# Fitting a nanobody to the helices of cingulin

A phenylalanine projects from a helix of the target, offering its aromatic ring to the loops of a nanobody. The target is cingulin from Enterococcus, possibly just one domain of it.

Target sequence: MDKNNYDQERARYNRLILENENKSDSLKQEQRKVEEHLYQLKEDLQRGYRTLTMLNEEEKSTENQKIHQNQQQEDEQEYFFRRQIQGLEEAFTESYSSAKKVLEKETEELYRKRGDIPWD

Starting nanobody: QVQLQESGGGLVQAGGSLRLSCAVSGSSFNIIVPDWYRQAPGKQRELVASLIGDRFPNYADSVKGRFTITRDNAKNTVYLQMNSLKPEDTAVYYCHALILLLTGTVRLADYWGQGTQVTVSS

Backbone model:
Amino acid sequence: MDKNNYDQERARYNRLILENENKSDSLKQEQRKVEEHLYQLKEDLQRGYRTLTMLNEEEKSTENQKIHQNQQQEDEQEYFFRRQIQGLEEAFTESYSSAKKVLEKETEELYRKRGDIPWD
Amino acid sequence: QVQLQESGGGLVQAGGSLRLSCAVSGSSFNIIVPDWYRQAPGKQRELVASLIGDRFPNYADSVKGRFTITRDNAKNTVYLQMNSLKPEDTAVYYCHALILLLTGTVRLADYWGQGTQVTVSS
Repeated sequence: MDKNNYDQERARYNRLILENENKSDSLKQEQRKVEEHLYQLKEDLQRGYRTLTMLNEEEKSTENQKIHQNQQQEDEQEYFFRRQIQGLEEAFTESYSSAKKVLEKETEELYRKRGDIPWD
Repeated sequence: QVQLQESGGGLVQAGGSLRLSCAVSGSSFNIIVPDWYRQAPGKQRELVASLIGDRFPNYADSVKGRFTITRDNAKNTVYLQMNSLKPEDTAVYYCHALILLLTGTVRLADYWGQGTQVTVSS
């Protein structure tokens, strides 16, 4: 086996390592985008239900029981949506953690294989 | 490239059971939210069941207590167990999933299967 073949094989591993580093950066960027969108969704949800509460409190009515039922229904809806968003956060966190572990293991293997290539 | 392929549909008598499978195949991906939809003739497609991650199932009111969505992560397969079937459950059932693609630039994408017919006779 000549020295040029070892250099070419080493260059192949260098490219694979760089590709995994780029994928790791892409994973971090996607995670930040998803986390930001979920945060904004939670803020929008909170603002929306706060507005509904203010409208119920401003209602002048002889039907106080109906206003109370509206507020209870709105509270139940808000709880449901918060649970869905929590579920999404957990699902994405698990997926990013799993993908990160796979990439770390692959990168360690690539470094090890590159290190096994003779220099001469 | 991710592909979804449903199986397990067919003809069954009212009160019977079927289990639908959705095999997800392709390169490097994670399934975030698998769903099942159905469309009866002349009706709009409706959500039947959704599973956020592994722990947060949701069901249409018409199927609660009768249908169960599950997944097998080792096989990348999503299931819909349908019990106590009624003629009203007759429809084409579609697998859908929100998927995190890990090939190249990491991104989210959604995918649909081709559908499988479920017919429930009286």

All structures and outcomes here are computational predictions, with nothing measured at the bench. Each variant is built from and compared with the best design so far, called the template. Substitutions are always in the binder, and numbering runs sequentially along each chain, without an antibody scheme.

At the start, target Phe92 meets binder Ile32 and Leu108, from the loops CDR1 and CDR3. CDR2 lies along the target from Gln84 to Glu90.

## 1. Gly53Asn/Leu102Phe

Gly53 in CDR2 grazes target Ala91, while Leu102 in CDR3 rests on target Ala99 and makes a backbone hydrogen bond to Lys23. The variant ranks higher and becomes the template.

Asn53 hydrogen-bonds to the backbone of target Arg83 and meets Gly87. Phe102 spans target Ala99, Val102 and Leu103, a nonpolar patch that plausibly suits a broad ring. Either substitution could supply the gain.

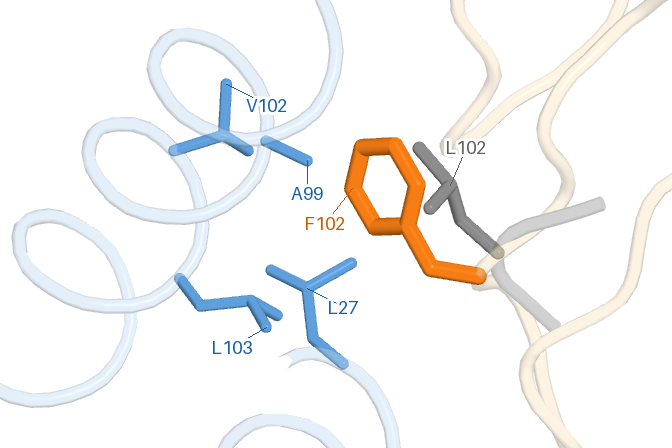
Leu102Phe, with the old side chain in gray, the new in orange, and target Leu27, Ala99, Val102 and Leu103 in blue. In every panel, a dashed line is a polar contact in that particular model; a bond that most other predictions lack is treated as absent in the text.

## 2. Asn30Met/Phe56Tyr

Asn30 in CDR1 hydrogen-bonds to target Ser95, and Phe56 in CDR2 leans on target Arg83. The calculation favors this pair, and both are carried forward.

Met30 gives up the hydrogen bonding but stretches across target Ser95, Ser98 and Ala99, while Tyr56 stays against Arg83. A long, flexible side chain may cover these small residues better, though its effect is not isolated.

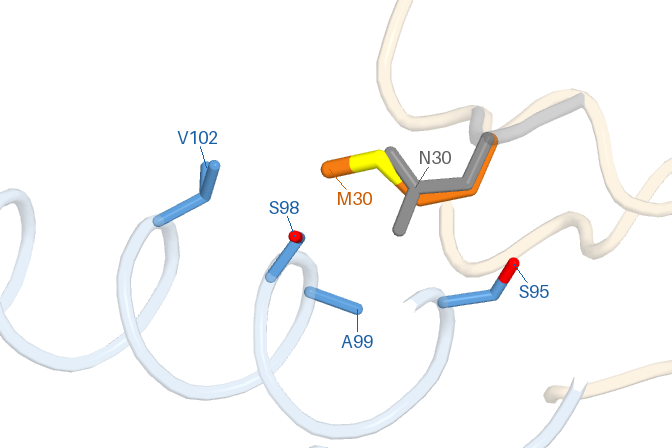
Asn30Met beside target Ser95, Ser98, Ala99 and Val102.

## 3. Ile52Val/Leu100Asn

Ile52 in CDR2 touches target Leu88, and Leu100 in CDR3 sits among target Leu27, Ser95 and Tyr96. This variant ranks far lower, so the template stands.

The model cannot place the binder reliably. A likely cost is putting a polar amide into largely nonpolar surroundings, although shortening Ile52 may contribute.

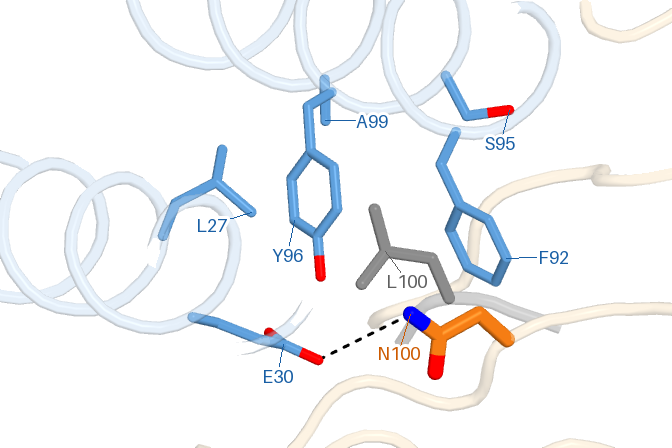
Leu100Asn with target Leu27, Phe92, Ser95 and Tyr96.

## 4. Met30Asn/Phe102Leu

Met30 and Phe102, which both touch target Ala99, revert to their starting identities. By the model, the result is less likely to bind.

Asn30 again hydrogen-bonds to target Ser95, but Leu102 falls short of target Val102 and Leu103. The restored bond apparently cannot repay the lost packing.

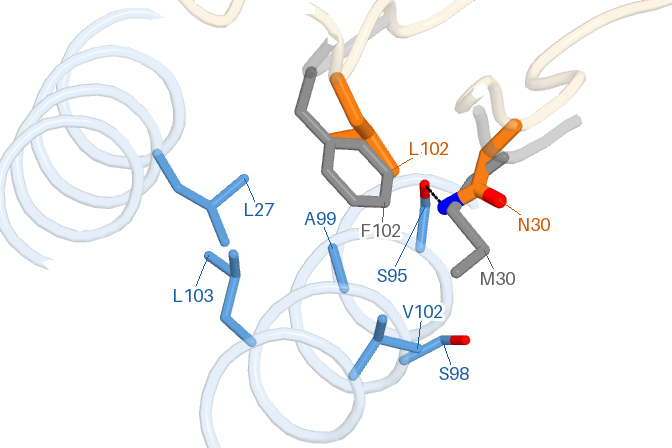
Met30Asn/Phe102Leu near target Ser95, Ala99, Val102 and Leu103.

## 5. Val33Leu/Asn53Asp

Val33 in CDR1 only brushes target Leu88, and Asn53 bonds to the backbone of target Arg83. The pair is strongly disfavored by the calculation.

Leu33 now presses against target Leu88, but Asp53 loses the hydrogen bond and lies near target Glu90. Repulsion between the carboxylates is a plausible cause, though crowding by leucine is not excluded.

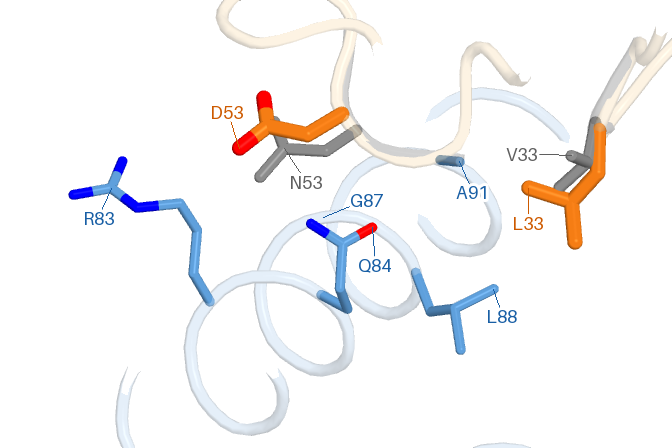
Val33Leu/Asn53Asp with target Arg83, Gly87 and Leu88.

## 6. Leu98Asn/Gly104Lys

In CDR3, Leu98 lies against target Phe92 and Gly104 skims target Lys23. Together the substitutions are predicted to be very harmful.

No dependable arrangement of the complex emerges. Asparagine may deprive the ring of a hydrophobic partner, and the new lysine might repel the target's.

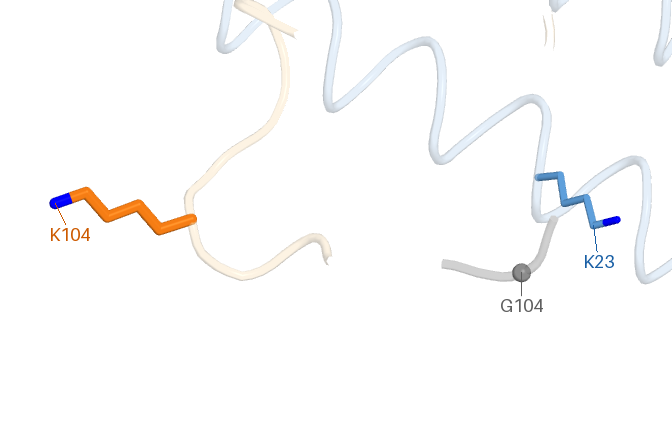
Gly104Lys near target Lys23, with the variant laid onto the template's pose.

## 7. Asp54Asn/Leu101Asp

Neither Asp54 in CDR2 nor Leu101 in CDR3 touches the target consistently. The variant is more likely to bind, by the model, and takes over as template.

The new residues also lack stable partners, and binder Val106 loses touch with target Glu30. The contacts do not explain this gain.

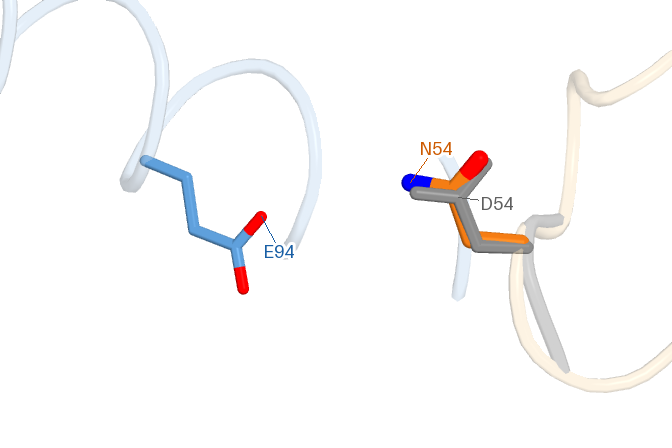
Asp54Asn with target Glu94.

## 8. Tyr56Trp/Gly104Asp

Tyr56 rests against target Arg83, while Gly104 lies at the fringe of target Lys23. The ranking hardly moves, and the template is kept.

Trp56 and Asp104 reproduce those contacts, suggesting that the larger ring finds nothing more to cover.

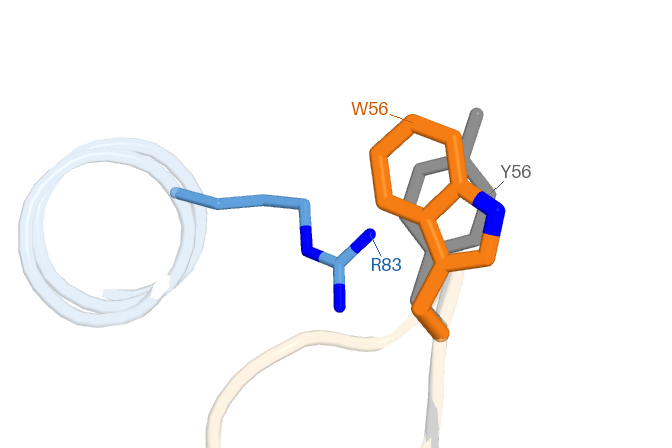
Tyr56Trp beside target Arg83.

## 9. Met30Arg/Phe102Trp

Between them, Met30 and Phe102 cover the target from Ser95 to Leu103. With both enlarged, the design ranks much lower.

The binder adopts a different pose, in which Arg30 forms salt bridges with target Glu21 and Asp25 and Trp102 has no lasting partner. The original patch probably accommodates the charge or the bulk poorly.

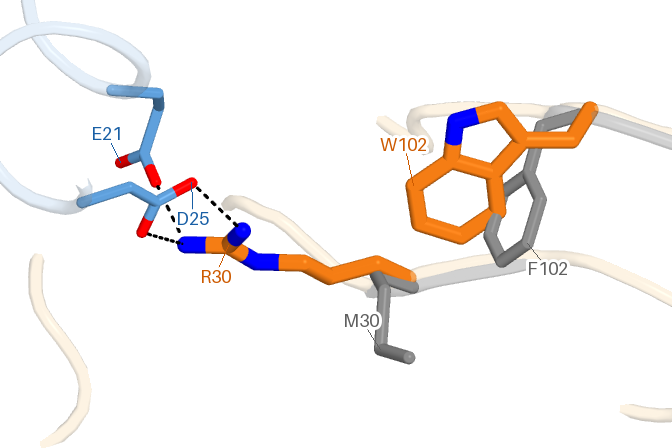
Met30Arg/Phe102Trp with target Glu21 and Asp25, the old binder laid onto the new pose.

## 10. Arg55Tyr/Gly104Phe

Arg55 in CDR2 forms a salt bridge with target Glu90, and Gly104 just reaches target Lys23. The substitutions are predicted to be harmless, but are not adopted.

Both rings only graze those partners. The salt bridge seems dispensable, perhaps because water competes for its charges.

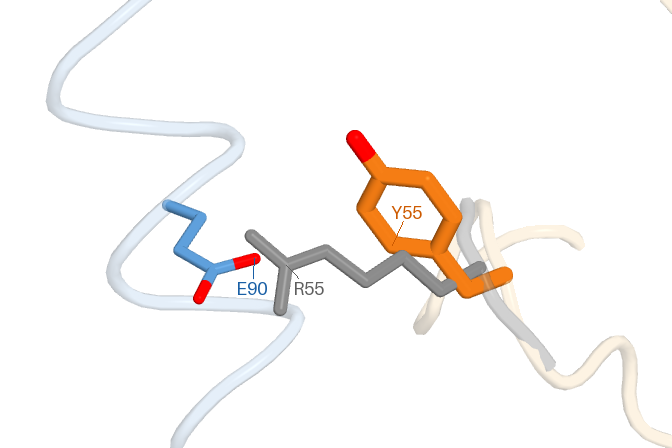
Arg55Tyr beside target Glu90.

## 11. Ile52Val/Leu108Pro

Ile52 contacts target Leu88, and Leu108 contacts target Phe92. The calculation disfavors this variant.

Val52 and Pro108 keep those partners, but binder Asn58 loses its hydrogen bond to target Gln84, and binder Ile32 leaves target Ser95. A shorter side chain or proline's constrained backbone may shift how the binder sits.

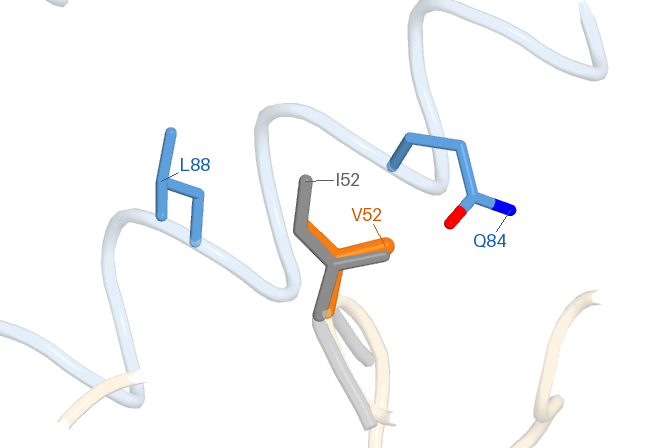
Ile52Val with target Gln84 and Leu88.

## 12. Ile31Arg/Leu98Phe

Ile31 in CDR1 makes glancing contact with target Ser95, while Leu98 adjoins target Phe92. By the model, binding becomes far less likely.

The binder's placement is too uncertain to interpret. Taken with variant 6, this suggests that position 98 needs both leucine's size and its hydrophobicity, although Arg31 could be responsible here.

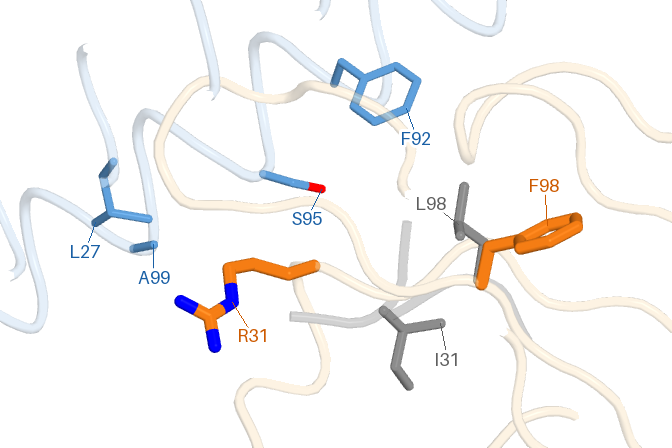
Ile31Arg/Leu98Phe near target Phe92 and Ser95, with the variant laid onto the template's pose.

## 13. Phe102Leu/Val106Thr

Phe102 covers target Ala99, Val102 and Leu103, and Val106 in CDR3 meets target Ser26 and Leu27. This combination ranks lower.

Of its patch, Leu102 retains only target Ala99, while Thr106 makes marginal contacts. Reduced nonpolar packing at both positions is the likely cost.

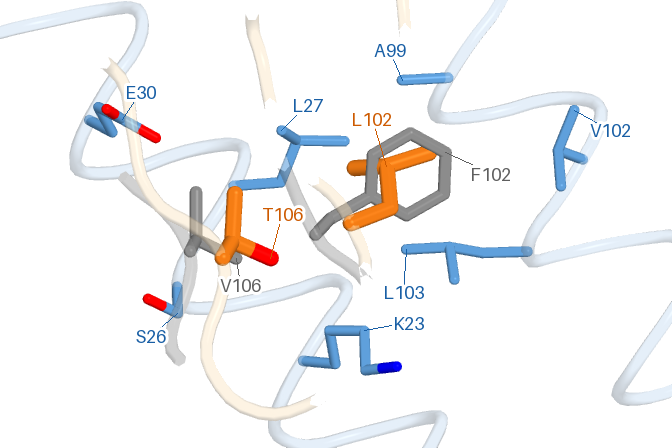
Phe102Leu/Val106Thr with target Ser26, Leu27, Ala99, Val102 and Leu103.

## 14. Phe102Leu/Val106Leu

Leucine now replaces both the ring over target Ala99 and the valine against target Leu27. The calculation shows no clear preference, and the template stays.

Leu102 reaches target Ala99 and Val102, and Leu106 touches target Lys23, Ser26 and Leu27. Comparison with variant 13 suggests that a larger hydrophobic residue at 106 can offset losing the ring.

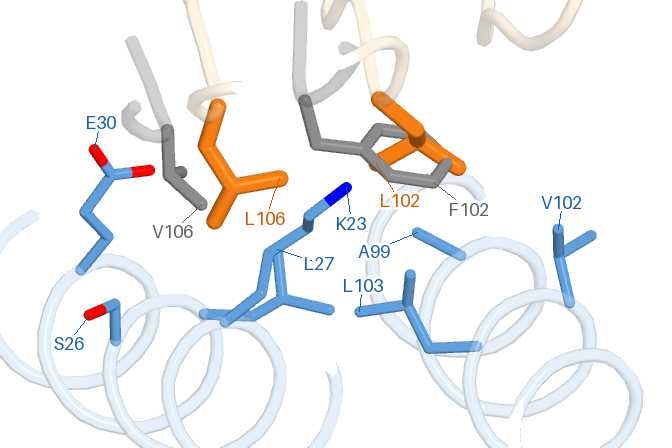
Phe102Leu/Val106Leu with target Lys23, Ser26, Leu27, Ala99 and Val102.

## 15. Asn53Gly/Gly104Arg

Asn53 engages target Arg83 and Gly87, whereas Gly104 scarcely meets target Lys23. The variant ranks about level with the template, which is retained.

Gly53 loses the hydrogen bond, but binder Ile52 and Tyr56 settle against target Gly87, possibly compensating. Arg104 remains peripheral, and tolerance of its charge points to Leu98Asn as the likelier problem in variant 6.

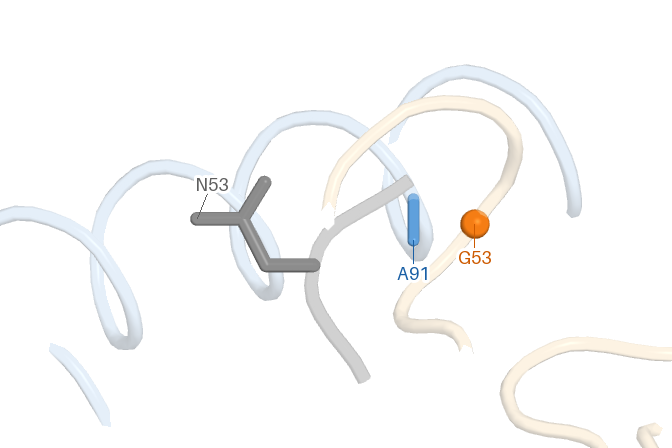
Asn53Gly near target Ala91, with the old binder laid onto the new pose.

## 16. Ile31Tyr/Ile32Leu

Ile31 lightly touches target Ser95, and Ile32 nestles among target Ala91, Phe92 and Ser95. The pair is predicted to be strongly harmful.

Tyr31 finds no steady partner, Leu32 loses target Ala91, and binder Asn53 loses its bond to target Arg83. The shape of CDR1 may therefore influence how CDR2 sits.

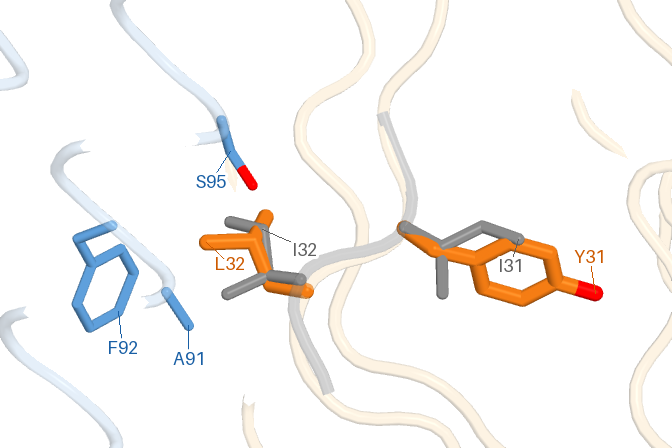
Ile31Tyr/Ile32Leu beside target Ala91, Phe92 and Ser95.

## What the predictions favor

Variant 7 is the best design overall and ranks far higher than the start. It carries Asn30Met/Gly53Asn/Asp54Asn/Phe56Tyr/Leu101Asp/Leu102Phe.

Final nanobody: QVQLQESGGGLVQAGGSLRLSCAVSGSSFMIIVPDWYRQAPGKQRELVASLINNRYPNYADSVKGRFTITRDNAKNTVYLQMNSLKPEDTAVYYCHALILDFTGTVRLADYWGQGTQVTVSS

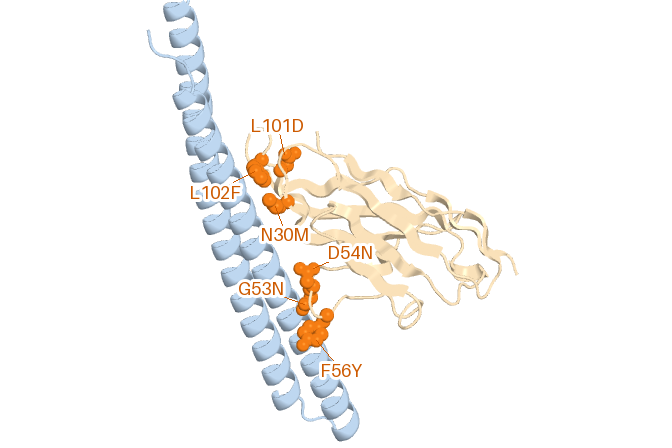
The final complex, with the target in pale blue, the binder in pale orange and side chains that differ from the start as orange spheres.

Because substitutions come in pairs, preferences at single positions are inferences. The predictions favor a closely fitted aliphatic core: binder Ile32, Leu98 and Leu108 around target Phe92, binder Ile52 on target Leu88, and binder Leu100 against target Leu27 and Tyr96. They also favor extending this nonpolar surface with methionine at 30, phenylalanine at 102 and valine at 106, although leucines at both 102 and 106 do about as well.

Hydrogen bonds flank the core, from binder Asn53 and Asn58 to target Arg83 and Gln84, and from the CDR3 backbone to target Lys23. Binder positions 55 and 104 appear permissive, 53 accepts glycine, and 56 accepts different aromatic rings.

The changes to avoid, by the model, are polar or reshaped side chains in the core, an acid at 53 near target Glu90, and bulky or charged replacements at 30, 31 and 102 beyond what the final design carries.